A phenylalanine on a β-strand, with a tyrosine nearby and polar loops around it, marked this site on ribosomal protein uL18 of Rhodopseudomonas palustris.

Target: MSKLKITNARRKQRVRLSLRRIANGRPRLSVFRSSKHIYAQVIDDLKGETLASASSLEKAMRDTGNTGANIDAAKAVGKLLAERAVKNGVTEVVFDRGGYLYHGRIKALADAARESGLSF

Starting 77-residue minibinder: EEEEEDEEDEEIFREFLERMKEQLEEAAEEGGSEEQFLQVMDQFMRFLAQNGLYPFAERLMDLFAEIMDAFEEAQEQ

That residue, the target's Phe32, lay against binder helices 2 and 3. Every structure and effect reported here came from computational prediction, not measurement. Each step altered the incumbent, the best design so far. Changed residues always belong to the binder, and the partners they touch to the target.

## Step 1

M41L replaced a methionine resting on target Tyr39 and Leu57. Q50R, A65R and M68Q replaced residues that only grazed the surface, near Asp45, His37 and Arg62 respectively. What happened to predicted binding was that it went up, and all four were kept.

Arg50 formed a salt bridge with Asp45, Arg65 lay against His37, Leu57 and the like-charged Arg62, and Leu41 retained Tyr39. The arginines' reach may have helped, though neither was tested alone.

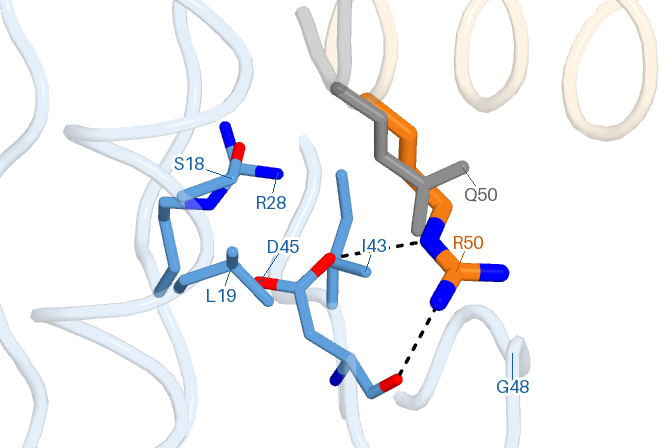
Q50R, old side chain gray and new orange, with target residues including Arg28 and Asp45 in blue. Here and below, any dashes link polar atoms that lie close in one sampled model; only those that persist from model to model count as bonds in the text.

## Step 2

Y54H replaced a tyrosine that touched target Arg14, Phe32 and Gly98 and hydrogen-bonded to Asp96. In this mutant, modelled binding was preserved, and the incumbent stayed. Histidine kept only Phe32 and Gly98, suggesting that the hydrogen bond was dispensable.

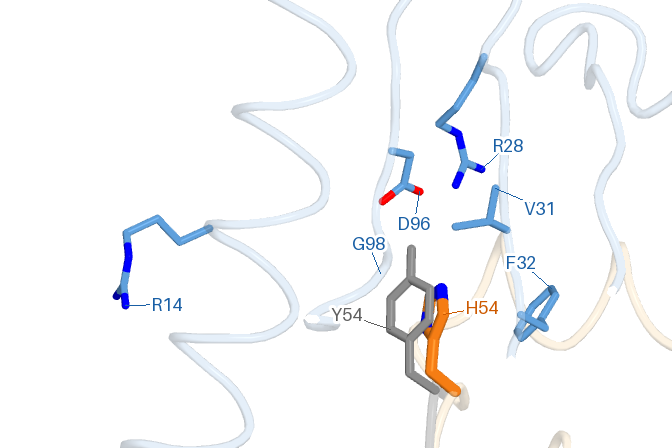
Y54H with target Arg14, Phe32, Asp96 and Gly98.

## Step 3

E8L, R50H, E58M and R65M altered the respective partners of target Lys5, Asp45, the Ser34–Ser35 loop and the Leu57 patch. One would expect this variant to bind far more weakly than the incumbent.

Met58 still touched Ser34 but lost the hydrogen bond to Ser35. The Asp45 salt bridge and Lys5 contact also went, and Met65 kept only Leu57. Any of these losses could have contributed.

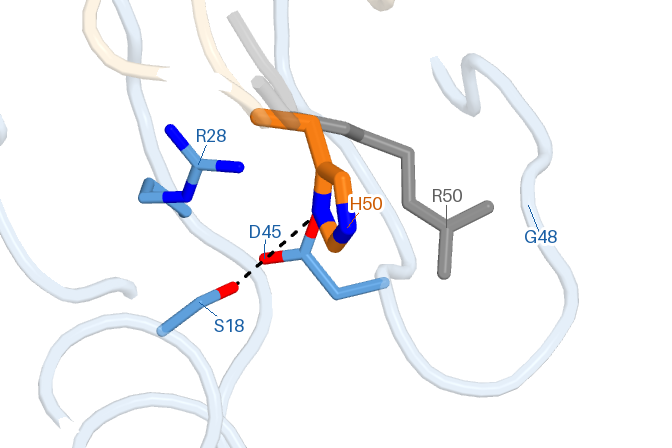
R50H with target Arg28 and Asp45.

## Step 4

D9F, E34L, G52E and F56Y came together. Of the old residues, only Glu34 was firmly engaged, hydrogen-bonding to the backbone of target Lys59. Predicted binding went down sharply.

The binder could not be placed reliably. Leucine cannot make that bond, and replacing a loop glycine can strain a fold, but both explanations remained conjecture.

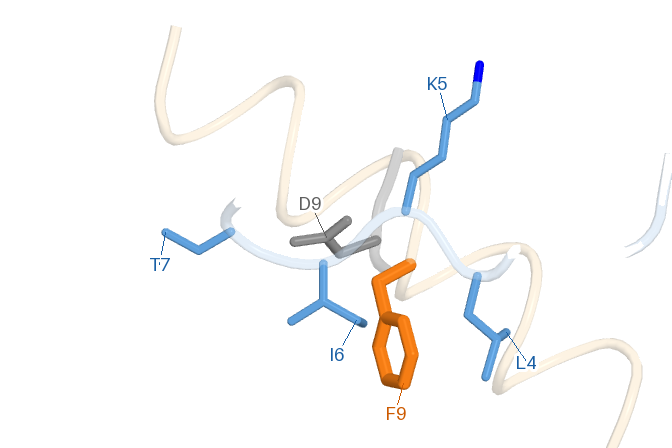
D9F, overlaid on the earlier pose, with target Lys5 and Thr7.

## Step 5

I12W, away from the interface, accompanied D42L, R46S and Y54W. Asp42 had hydrogen-bonded to target Tyr39 and Ser53, Arg46 to Gly48 and Thr50, and Tyr54 to Asp96. The mutant's computed binding was greatly diminished.

No dependable pose emerged. Removing three hydrogen-bonding side chains at once plausibly cost too much.

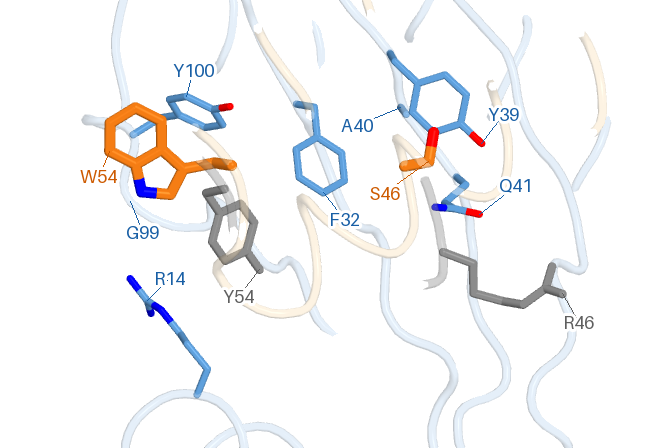
Y54W and R46S, overlaid on the earlier pose, with target Phe32, Tyr39 and Tyr100.

## Step 6

R50K and E72D shortened residues salt-bridged to target Asp45 and Arg62, E58W replaced the partner of Ser34 and Ser35, and F56Q altered a residue without steady contact. Much weaker binding would be expected of this variant.

Its placement was uncertain. A bulky indole may have suited the serine loop poorly, but its effect was not isolated.

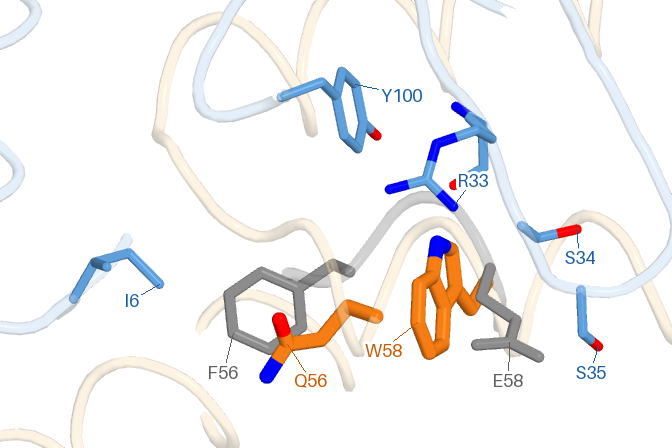
E58W and F56Q, overlaid on the earlier pose, with target Ser34 and Ser35.

## Step 7

The peripheral changes E5I and D9L joined R46M and A49I. Arg46 had lain along target Ile43, Gly48 and Glu49, and Ala49 against Phe32. What happened to modelled binding was that it fell steeply.

Met46 kept the packing but lost both hydrogen bonds, while Ile49 reached Tyr39. The binder shifted, and its Glu58 released Ser35. Lost polar anchoring and added bulk beside Phe32 were both plausible causes.

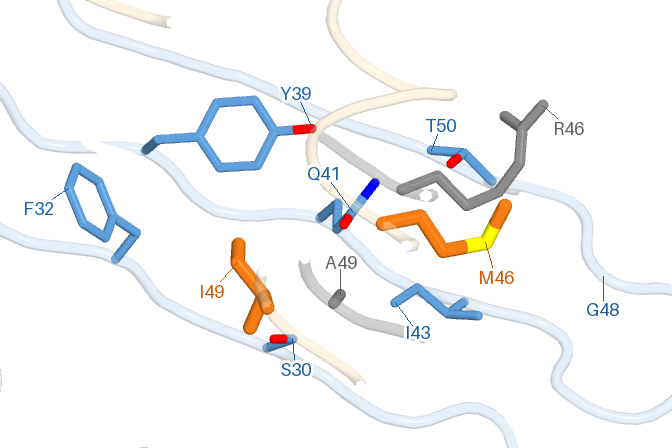
R46M and A49I with target Phe32, Tyr39, Gly48 and Thr50.

## Step 8

L38H replaced a leucine on target Glu58, L48M and A49S altered two neighbours of Phe32, and M61F replaced a methionine on His37 and Leu57. Predicted binding was enhanced, and this mutant became the incumbent.

Phe61 spanned Phe32, Ser34, His37, Tyr39 and Leu57. Ser49 hydrogen-bonded to Arg28 and Ser30, His38 added Leu57, and Met48 stayed on Phe32. A ring among aromatic neighbours and a hydroxyl at their polar edge probably improved the fit, although the credit could not be divided.

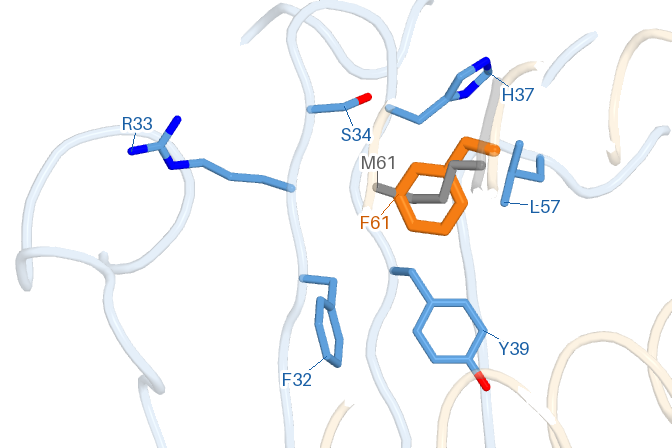
M61F with target Phe32, His37, Tyr39 and Leu57.

## Step 9

E58M alone replaced the binder glutamate that touched target Ser34 and now hydrogen-bonded to both the backbone and side chain of Ser35. One would expect this variant to bind far more weakly than the incumbent.

No reliable complex was obtained. Methionine has similar length but no carboxylate, which pointed to the hydrogen bonds as the important feature.

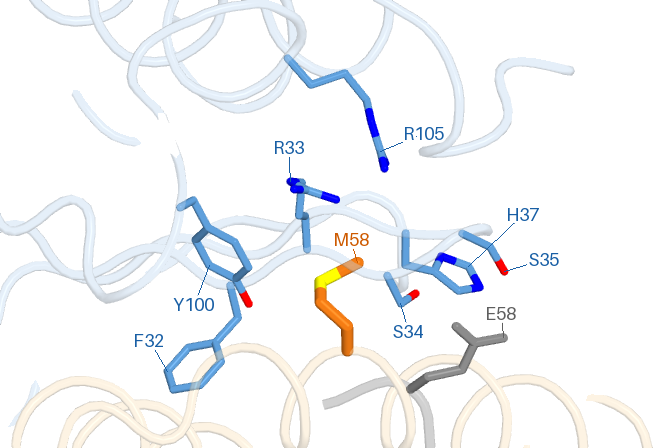
E58M, overlaid on the earlier pose, with target Ser34, Ser35 and Arg105.

## Step 10

H38K, R65L, Q68E and E72R redistributed charge. His38 and Arg65 had rested on target Leu57, Gln68 had brushed it, and Glu72 had paired with Arg62. Computed binding stayed about level, and the changes were not kept.

Arg72 disengaged, but binder Glu68 and Asp69 both formed salt bridges with Arg62, apparently compensating. Leu65 covered His37, Leu57 and Arg62, while Lys38 bonded to Ser53 near the like-charged Arg84.

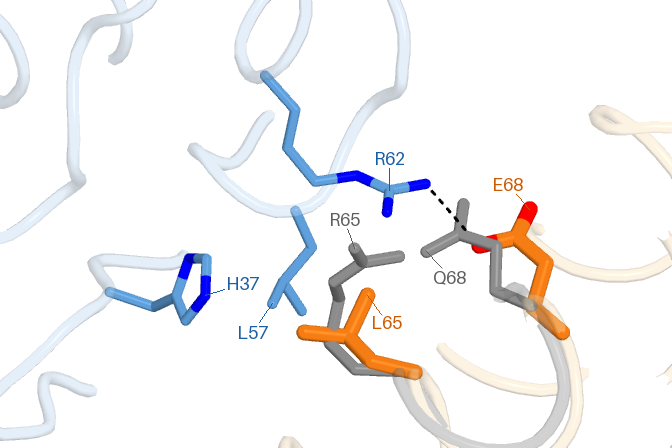
R65L and Q68E with target His37, Leu57 and Arg62.

## Step 11

D6E and R50K, at positions with little or no contact, accompanied D42K and S49N. Asp42 had bonded to target Tyr39 and Ser53, and Ser49 to Arg28 and Ser30. The mutant's predicted binding was diminished.

Asn49 kept its partners and added Asp96 and Ile43, whereas Lys42 merely touched Thr50. Losing the aspartate's hydrogen bonds probably outweighed those gains.

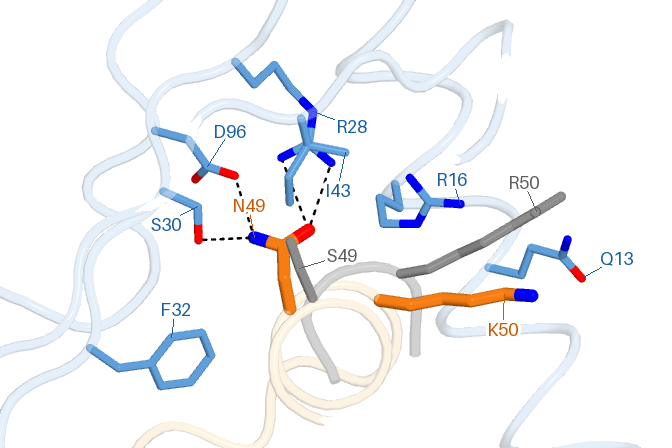
S49N and R50K with target Arg28, Ser30, Phe32 and Asp96.

## Step 12

E58L put a branched hydrocarbon in place of the glutamate bonded to target Ser35. This variant would be expected to hold the target far less tightly than the incumbent did.

As in step 9, the pose was unresolved, reinforcing the inference that this loop needed a hydrogen-bond acceptor.

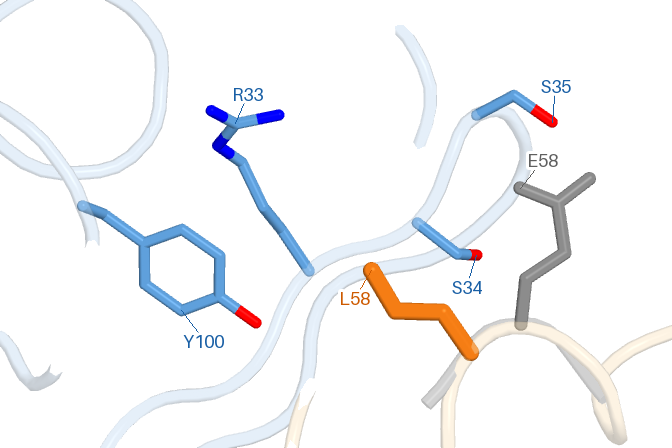
E58L, overlaid on the earlier pose, with target Ser34 and Ser35.

## Step 13

E5A replaced a contact with target Asn8, R46L the arginine bonded to Gly48 and Thr50, and R65S and Q68R two neighbours of Leu57 and Arg62. What happened to predicted binding was that it dropped a long way.

Leu46 kept only Ile43 and Glu49, Ala5 and Ser65 offered little, and Arg68 bonded to the Leu57 backbone close to Arg62. Lost hydrogen bonds, thinner packing and repulsion may all have counted.

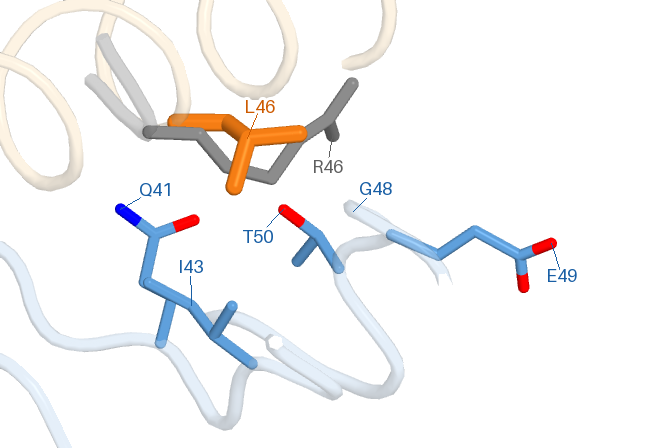
R46L with target Ile43, Gly48, Glu49 and Thr50.

## Step 14

E5Q, E34G, D69K and E72D altered four acids. Glu5 had touched target Asn8, Glu34 had bonded to Lys59, and Asp69 had skimmed Arg62, the salt-bridge partner of Glu72. Modelled binding of the mutant was diminished.

None of the replacements held a steady contact. Unlike in step 10, no other acid took over at Arg62, which, with the lost Lys59 bond, could explain the decline.

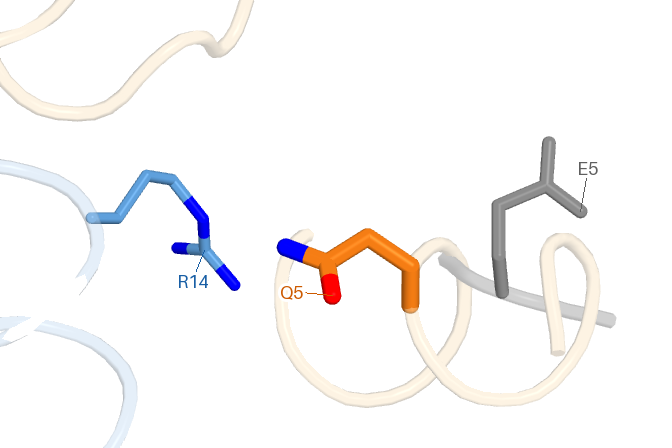
E5Q with target Arg14, the old binder overlaid on the new pose.

## Step 15

E5A, E8P, R50L and F64R replaced residues that respectively touched target Asn8, paired with Lys12, grazed Leu19 and rested on Leu57. One would expect much weaker binding than the incumbent's.

Leu50 met Arg16 and Arg64 stayed on Leu57, but the binder moved, losing hydrogen bonds to Lys59 and Thr50. A proline within a helix, or a charge against a leucine, may have unsettled it.

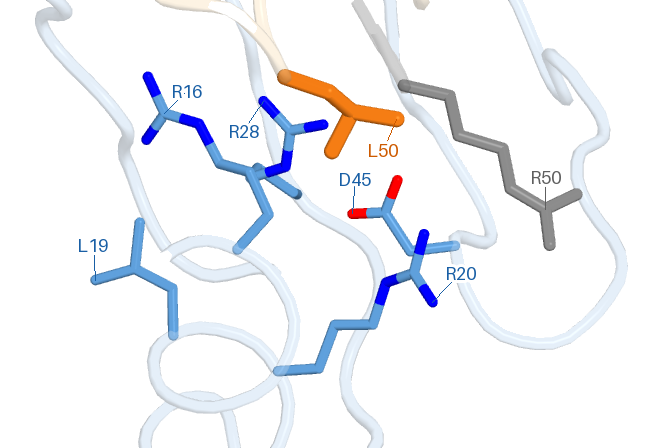
R50L with target Arg16, Leu19 and Asp45.

## Step 16

E1S replaced the binder's first residue, which had no lasting contact with the target. Predicted binding went up, and the change was kept. Serine made no steady contact either, so the interface did not explain the gain.

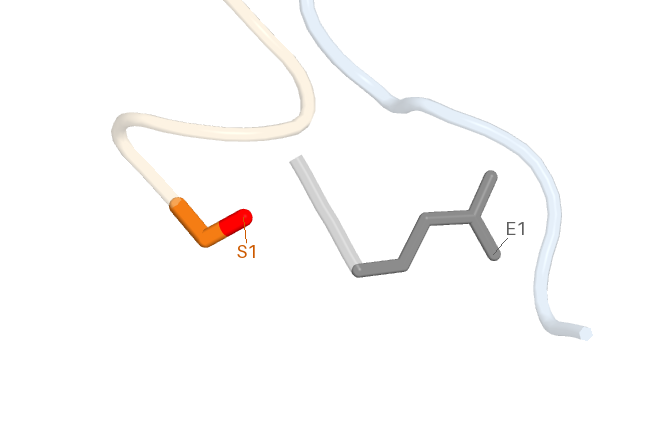
E1S, the old binder overlaid on the new pose, with no target residue near enough to draw.

## The resulting design

The best design combined steps 1, 8 and 16, carrying E1S, L38H, M41L, L48M, A49S, Q50R, M61F, A65R and M68Q. It was predicted to bind far better than the start, with a confidently modelled interface.

Final sequence: SEEEEDEEDEEIFREFLERMKEQLEEAAEEGGSEEQFHQVLDQFMRFMSRNGLYPFAERLFDLFREIQDAFEEAQEQ

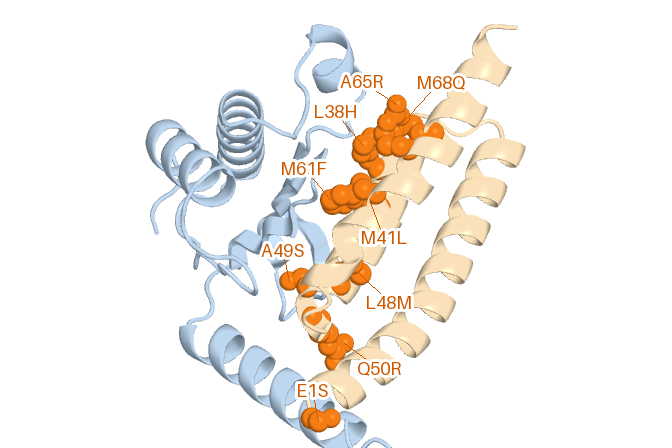
The final complex, target pale blue and binder pale orange, with side chains that differ from the start as orange spheres.

The predictions favored a nonpolar cover for target Phe32, Tyr39 and Leu57, supplied by binder Leu41, Met45, Met48, Ala57 and rings at 54, 61 and 64. Histidine served about as well as tyrosine at 54, and a small hydroxyl side chain at 49 suited the polar border.

Around that core, they favored precise polar partners. The clearest, supported by single changes, was binder Glu58 for target Ser35. Grouped changes also pointed to binder Asp42 for Tyr39 and Ser53, Arg46 for Gly48 and Thr50, Glu34 for the Lys59 backbone, and an acid within reach of Arg62. Above all, the predictions argued against trading these side chains for hydrophobic ones, which sometimes preserved the packing but gave up the hydrogen bonds.